Engineer: The target is ScpB from the Parcubacteria group, a subunit of the chromosome-organizing SMC-Scp complex.

Target sequence: MNMLAGKLEAILFAVAKPVGFAELAKALDASVEAVRKAAAELSTLRNTPESGVHVMDHAGKISLVTNPVHEDILRRFVKEDLSSPLTRPSLETLTVIAYRGPITKPEIEQIRGVNCSLILRNLLMRDMIIEEMDEEKLQPSYQVSEAFLCHMGVVRVEDLPSYDAFAHHEEIDRLLADVPTQEV

Starting minibinder: MSELEELEEEFLEAAENAKSEDEVQRAADEYLDRLEAEFGFEFPNEEQREKQKELLYDFALIIIKNRR

Computed backbone of the complex, before any changes:
Amino acid sequence: MNMLAGKLEAILFAVAKPVGFAELAKALDASVEAVRKAAAELSTLRNTPESGVHVMDHAGKISLVTNPVHEDILRRFVKEDLSSPLTRPSLETLTVIAYRGPITKPEIEQIRGVNCSLILRNLLMRDMIIEEMDEEKLQPSYQVSEAFLCHMGVVRVEDLPSYDAFAHHEEIDRLLADVPTQEV
Amino acid sequence: MSELEELEEEFLEAAENAKSEDEVQRAADEYLDRLEAEFGFEFPNEEQREKQKELLYDFALIIIKNRR
């Protein structure tokens, strides 16, 4: 394994999320071609049955993920102190994110009428939602995760019952129109 | 109005007029049953149907709360 593959591995381990090849090339001060070659070398080294960690290349992004063969021990080790049913307030927040996401915390709070900071943290820890910076609103927004979709048994969020009606419901649209723009 | 839009509004009205959580649950079950029977909606299994039902009726209750 050459030095570039080692640097790539360190970045993927530290960020713990999928990263695009162009972003990696910039960070590594290398061509995209060189990064792809390094990723292939890293994959050859890591993607073995006995490894605990695999390289995933999906949708134009690359990441380090746990080897799927170890899913059972990881599930037991995590202990599911986050396990069992979500609380009612968490479900109420989750349904807002499912039908209206991507959505910001102030928008969620406008709809729900309560502070959602702790609930959002819990949903993030459960991997039910993801957080991304909304460049237009200059604050984080939330949408449901792939794990959420799998949990619900749907391929896309649009496959949920009543999605078209709820995603554009007039009453909710009116509430969201009143949310102030975040100021810096 | 489409037949689907009418069914959705029927569900929301039933949920709004419900006097207990059990009545809301029953309204949601009837709605999902009709989605399956009349509009070809499919659920992978009963467990996931129940999860989707809970998401649905929680959002419906939010809509109803904000009408008032």
């Amino acid at each position: 394994m050459n030095m570039l593959a080692g640097k790539l591995e360190a970045i993927l381990f530290a960020v713990a999320k999928p990263v695009g090849f162009a972003e990696l090339a910039k960070a590594l001060d290398a061509s995209v071609e060189a990064v792809r070659k390094a990723a292939a070398e890293l994959s050859t080294l890591r993607n073995t049955p006995e490894s605990g960690v695999h390289v995933m290349d999906h949708a134009g992004k690359i990441s380090l993920v746990t080897n799927p063969v170890h899913e059972d021990i990881l599930r037991r080790f995590v202990k599911e102190d986050l396990s069992s049913p979500l609380t009612r307030p968490s479900l109420e927040t989750l349904t807002v994110i499912a039908y209206r996401g991507p959505i910001t915390k102030p928008e969620i709070e406008q709809i729900r009428g309560v502070n959602c900071s702790l609930i959002l943290r819990n949903l993030l820890m459960r991997d039910m939602i993801i957080e991304e910076m909304d460049e237009e609103k200059l604050q984080p927004s939330y949408q449901v995760s792939e794990a959420f979709l799998c949990h619900m048994g749907v391929v896309r969020v649009e496959d949920l019952p009543s999605y078209d009606a709820f995603a554009h419901h007039e009453e909710i649209d009116r509430l969201l129109a009143d949310v102030p723009t975040q100021e810096v | 109005m489409s037949e689907l839009e009418e069914l959705e509004e029927e569900f929301l009205e039933a949920a709004e007029n419900a006097k207990s959580e059990d009545e809301v649950q029953r309204a949601a079950d009837e709605y999902l049953d009709r989605l399956e029977a009349e509009f070809g909606f499919e659920f992978p299994n009963e467990e996931q149907r129940e999860k989707q039902k809970e998401l649905l009726y929680d959002f419906a209750l939010i809509i109803i709360k904000n009408r008032r």

Where does the binder sit?

Analyst: Mainly its third helix lies against target helices spanning R88 to R100 and A165 to L175, and the stretch from F148 to S162. All structures and binding effects here come from prediction, not measurement.

Engineer: The first step is E8A with E54V. Binder E8, in helix 1, grazes target S162 and A165; E54, in helix 3, salt-bridges target R88 and packs against L91. Does the variant lose affinity?

Analyst: Yes, predicted affinity falls sharply. V54 keeps L91 but loses the salt bridge, and binder Q48 and K51 lose hydrogen bonds, so the damage may extend beyond the mutated sites.

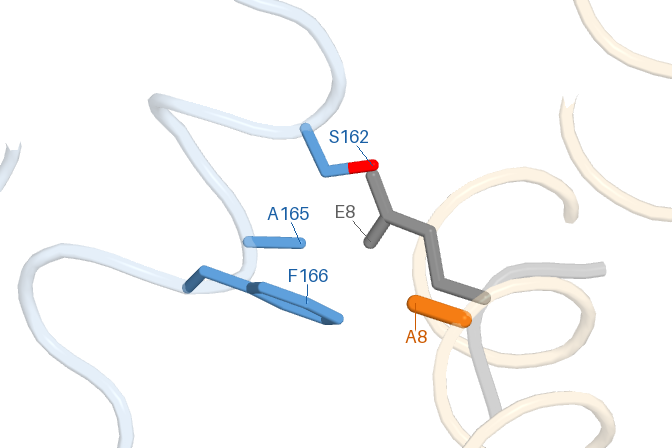
E8A beside target S162, A165 and F166, with the old side chain gray, the new orange and target residues blue. Dashes in these pictures mark polar contacts in a single prediction; some don't hold up in repeat predictions, and the text doesn't count them.

Engineer: Back on the starting design, Y31E and L56M. Y31, in helix 2, hydrogen-bonds to target S162; L56, in helix 3, touches P161 and F166. Is the pair deleterious?

Analyst: Yes, in the prediction. Both keep their partners and M56 adds S162, but binder Q48 loses its bond to the target's C150 backbone. The cause is unclear.

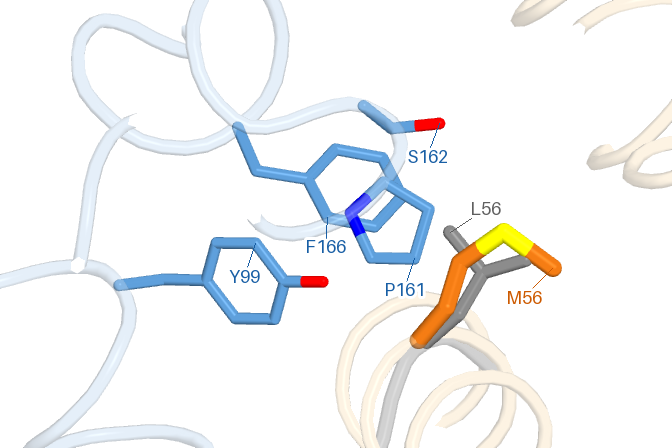
L56M with target Y99, P161, S162 and F166.

Engineer: Do K51I and K65Q weaken or strengthen association? Binder K51 hydrogen-bonds to target H151 and rests on it and M152; K65 skims R112.

Analyst: They greatly weaken modelled association. Isoleucine keeps the packing but cannot hydrogen-bond through its side chain, a plausible cost. Q65 has no lasting contact.

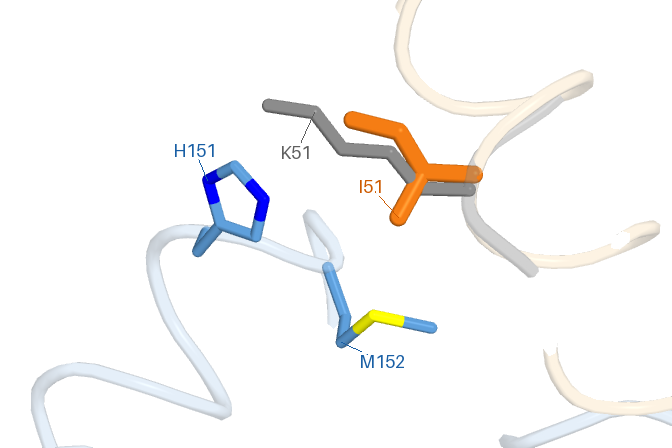
K51I with target H151 and M152.

Engineer: Next, Q48I and Y57P in helix 3. Q48 bonds to the target's C150 backbone and touches M152 and G153; Y57 hydrogen-bonds to R88. Is affinity lost?

Analyst: Yes, a large loss is predicted, with no reliable bound arrangement. Both side-chain hydrogen bonds become impossible, and proline probably disrupts the main binding helix.

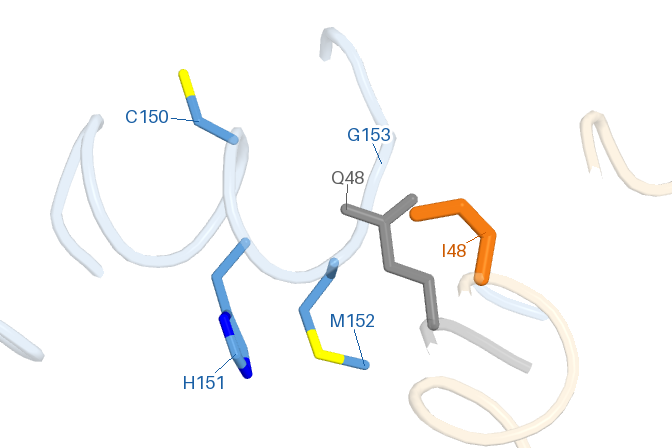
Q48I with target C150, H151, M152 and G153.

Engineer: Are L32T and F59H deleterious? L32, in helix 2, touches target P161; F59, in helix 3, nestles among T95, V96, Y99, R100, F166 and I172.

Analyst: Severely, as computed, and the binder's placement becomes uncertain. Histidine likely suits that largely hydrophobic pocket poorly, though L32T also removes nonpolar surface.

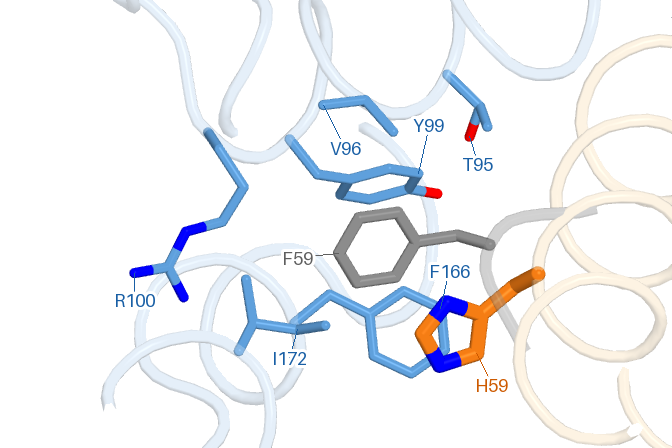
F59H, laid onto the earlier design's pose, with target T95, V96, Y99, R100, F166 and I172.

Engineer: Q48V replaces the C150 bonding partner, and D58Y a helix 3 aspartate that salt-bridges target R88 and touches T95. Weaker or stronger?

Analyst: Neither, by prediction, so the incumbent stays. V48 only brushes target M152 and G153, while Y58 lies across R88, L91 and E92. New packing may offset the lost polar bonds.

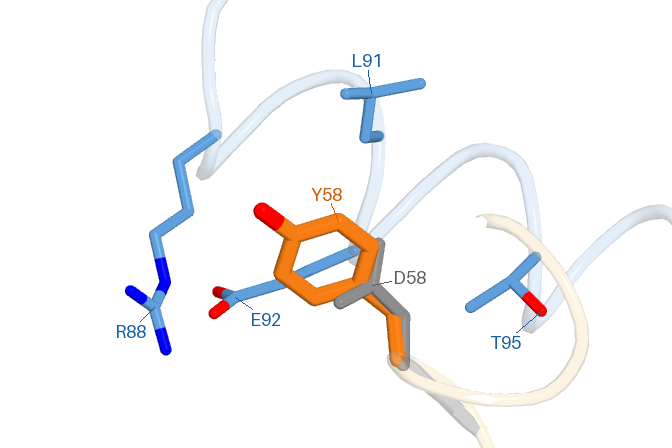
D58Y with target R88, L91, E92 and T95.

Engineer: D58L replaces that same aspartate, alongside N66H, late in helix 3, where asparagine touches target L175. Does affinity drop?

Analyst: No, predicted affinity rises, and this becomes the incumbent. L58 packs against target R88 and L91, while H66 keeps L175 and hydrogen-bonds to the I111 backbone. Either the nonpolar contact or the added bond could explain it.

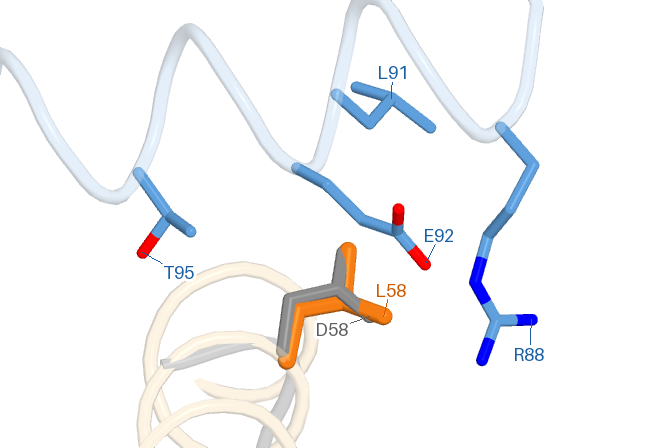
D58L with target R88, L91, E92 and T95.

Engineer: On that design, E9A and Y31F. Binder E9 has no stable target contact; Y31 hydrogen-bonds to target S162. Are they deleterious?

Analyst: No, they are predicted to be advantageous, and both are carried forward. F31 merely brushes S162, which now bonds to binder E8. A9 makes no steady contact; alanine may stabilize helix 1, but the contacts leave the gain unexplained.

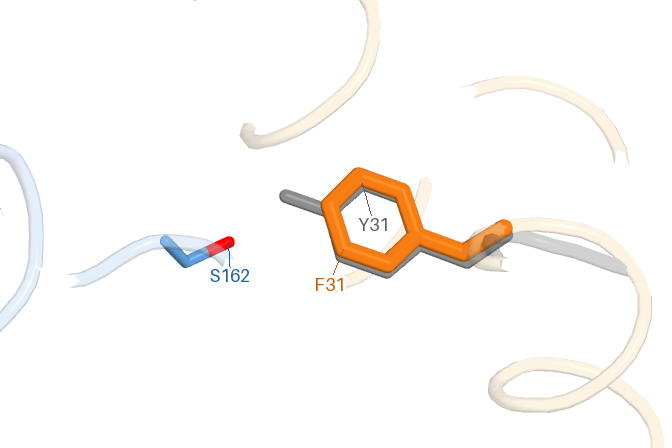
Y31F with target S162.

Engineer: Do L32A and F41R weaken or strengthen association? L32 touches target P161, and F41, in a binder loop, covers L160 and P161.

Analyst: They weaken it heavily in the model. A32 loses contact; R41 keeps P161 and bonds to the target's D159 backbone but leaves L160. That patch seems to prefer hydrophobic cover.

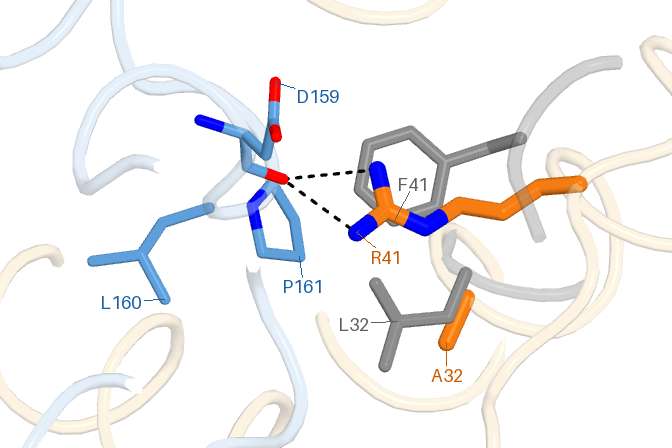
F41R and L32A with target D159, L160 and P161.

Engineer: Now Q48T and L58Y. Q48 holds the target's C150 backbone, and L58 rests on R88 and L91. Is affinity lost?

Analyst: Yes, expected affinity drops steeply. Y58 adds target E92 and T95, but T48 misses C150, and binder L55 loses its backbone bond to T95. Broader packing evidently need not help.

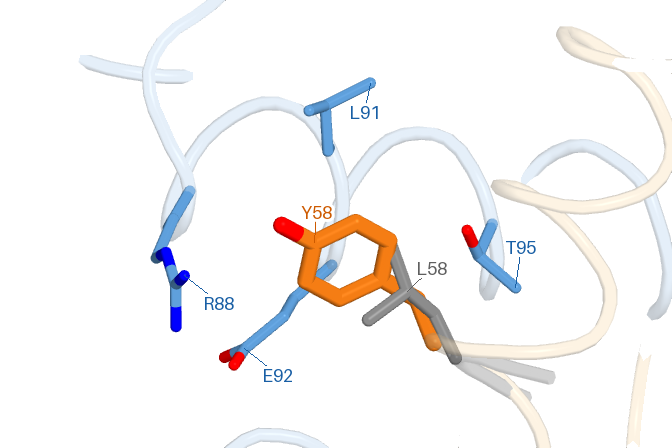
L58Y with target R88, L91, E92 and T95.

Engineer: Is Q48F with L56K deleterious? Again Q48 bonds to target C150, while L56 sits against P161 and F166.

Analyst: Strongly so in the prediction, which finds no dependable docking. A charge beside two nonpolar rings is probably costly, and phenylalanine cannot replace glutamine's hydrogen bond.

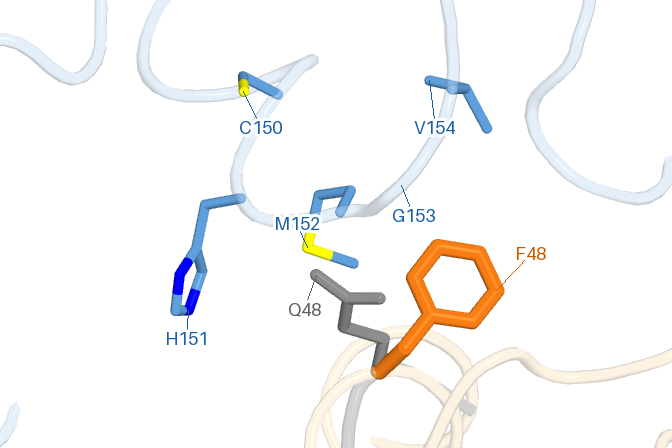
Q48F with target C150 through V154.

Engineer: F31Y restores tyrosine where phenylalanine grazes target S162. I63T changes a helix 3 residue touching F166, H169 and I172. Weaker or stronger?

Analyst: Much weaker, as modelled. Y31 regains its S162 bond, but the smaller, more polar T63 loses F166. That may matter, though the reversal also undoes part of an earlier improvement.

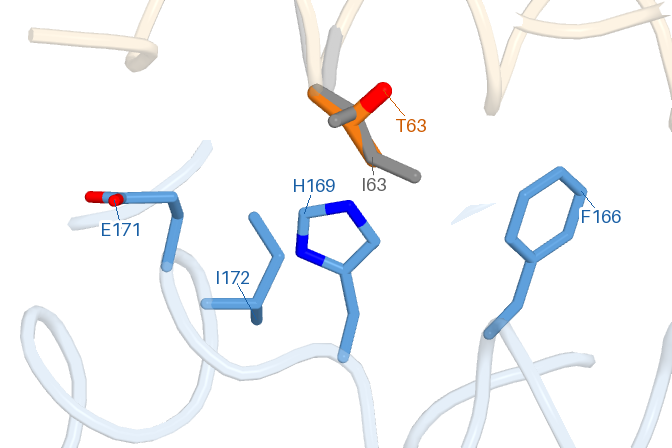
I63T with target F166, H169, E171 and I172.

Engineer: Do F41L and I62E lose affinity? F41 covers target L160 and P161; I62, in helix 3, lightly touches E92, T95, V96, I111 and I172.

Analyst: Yes, predicted affinity falls. E62 packs against I111 and salt-bridges target R112, but L41 only skims P161. The bridge may not repay the lost hydrophobic cover.

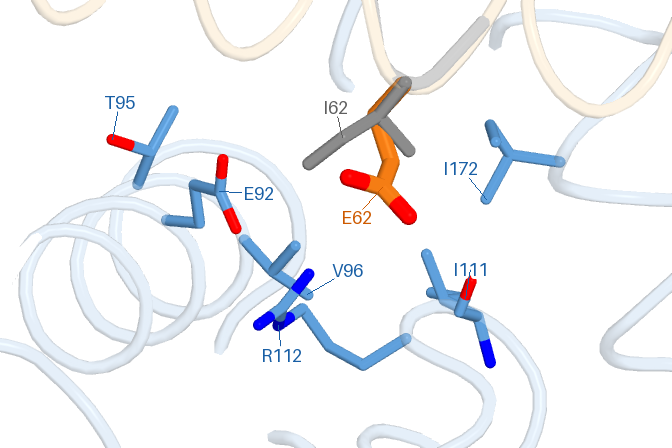
I62E with target E92, T95, V96, I111, R112 and I172.

Engineer: Are E21D and L56F deleterious? E21, in helix 2, salt-bridges target R88; L56 contacts P161 and F166.

Analyst: No, they are computed to be about neutral, and the incumbent stands. D21 keeps the bridge, and F56 keeps both partners while adding S162. Preserving charge and hydrophobicity likely explains the tolerance.

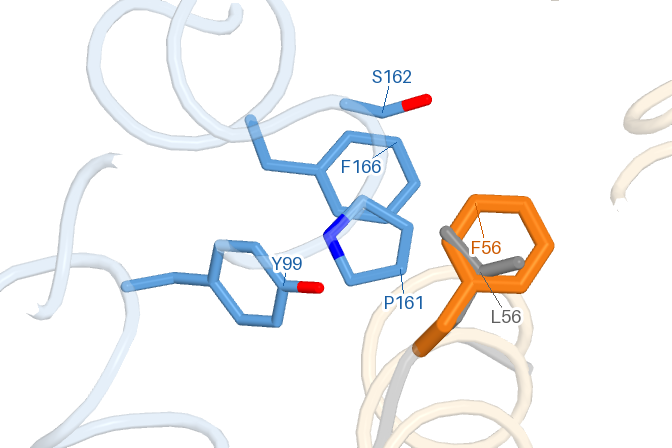
L56F with target Y99, P161, S162 and F166.

Engineer: E8Y and Q48L replace hydrogen-bond partners of target S162 and C150, respectively. Do they weaken or strengthen association?

Analyst: They weaken predicted association greatly. Y8 packs against target S162 and A165, and L48 against M152 and G153. Both bonds vanish, and packing apparently fails to compensate.

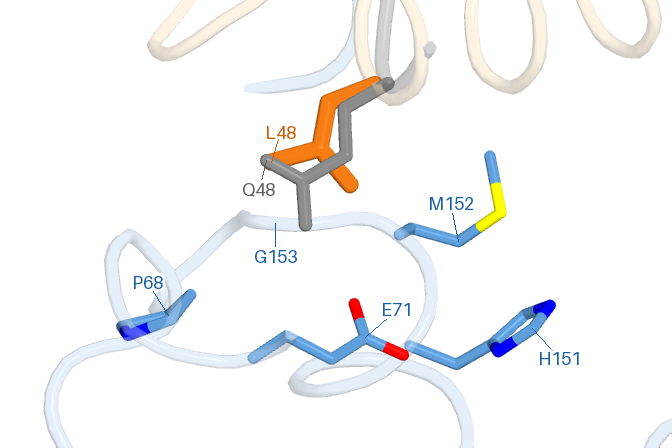
Q48L, with the old binder laid onto the new pose, near target P68, E71, H151, M152 and G153.

Engineer: Next, K51R and I63L. K51 bonds to target H151; I63 touches F166, H169 and I172. Is affinity lost?

Analyst: Yes, in the model, although both keep their partners and R51 adds a bond to the H151 backbone. Binder F59 loses target I172 and F41 loses L160, suggesting a subtly poorer fit.

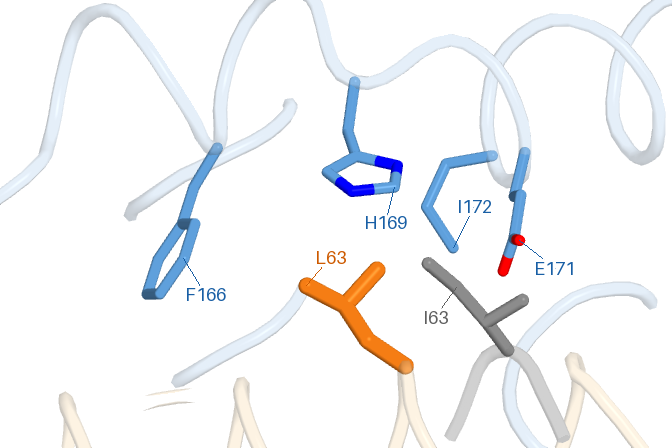
I63L with target F166, H169, E171 and I172.

Engineer: Are L55Y and L56D deleterious? Binder L55 touches target T95, F148 and M152, with a backbone bond to T95; L56 meets P161 and F166.

Analyst: Yes, predicted binding suffers badly, and no convincing complex emerges. Tyrosine may crowd its pocket, while aspartate would put charge against nonpolar rings.

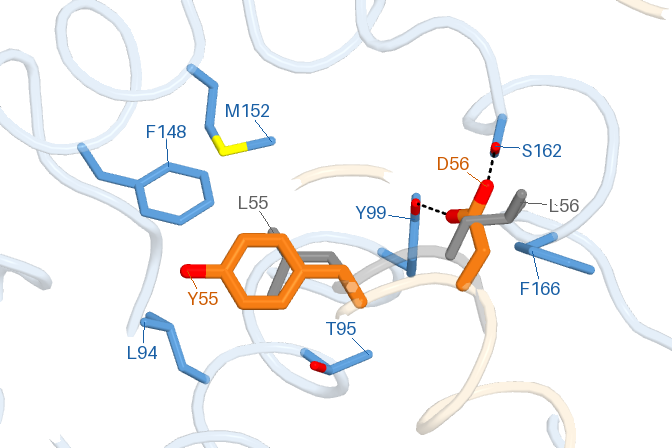
L55Y and L56D with target L94, T95, Y99, F148, M152, S162 and F166.

Engineer: L35V and E54I change residues that, in the incumbent, only graze target P161 and L91, respectively. Weaker or stronger?

Analyst: Weaker, by prediction. Neither replacement holds a target contact, and binder F41 loses L160. Beta-branched side chains may destabilize helices 2 and 3, though that is conjecture.

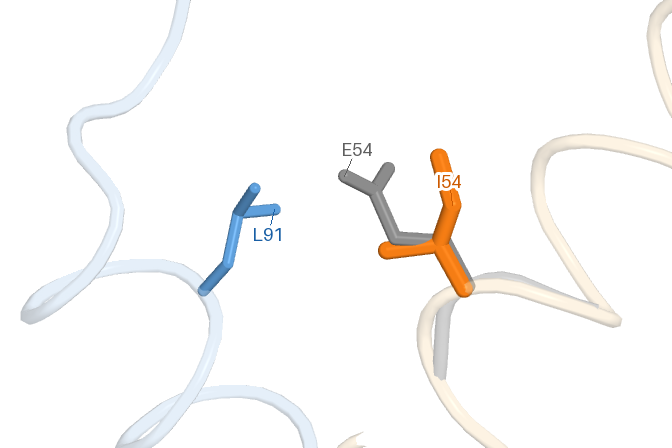
E54I with target L91.

Engineer: Which design is best overall?

Analyst: The one carrying E9A, Y31F, D58L and N66H, with far better predicted binding than the start and a confidently modelled interface.

Final sequence: MSELEELEAEFLEAAENAKSEDEVQRAADEFLDRLEAEFGFEFPNEEQREKQKELLYLFALIIIKHRR

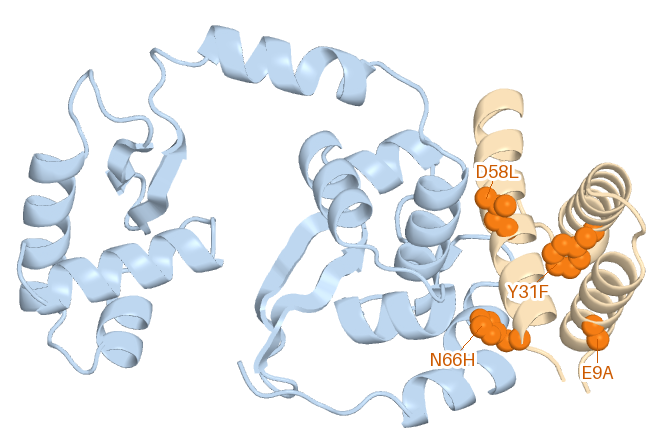
The whole final complex, with the target pale blue, the binder pale orange and side chains that differ from the start as orange spheres.

Engineer: What does this target want from a binder?

Analyst: Mutations came in pairs, so individual preferences are inferences. The predictions favor a hydrophobic face on helix 3: L55 against target F148 and M152, leucine or phenylalanine at 56 against P161, F59 in the pocket between V96 and F166, I63 beside it, and L58 against R88 and L91. Binder L32 and F41 cover the target's L160–P161 patch.

Around that core, they favor hydrogen-bonding side chains: binder Q48 to the target's C150 backbone, K51 to H151, H66 to the I111 backbone and E8 to S162, plus an acid at 21 for R88. They disfavor charge at 56, polar residues at 59 or 63, smaller residues at 32 or 41, and proline within helix 3. An extra salt bridge or broader packing does not by itself ensure better predicted binding.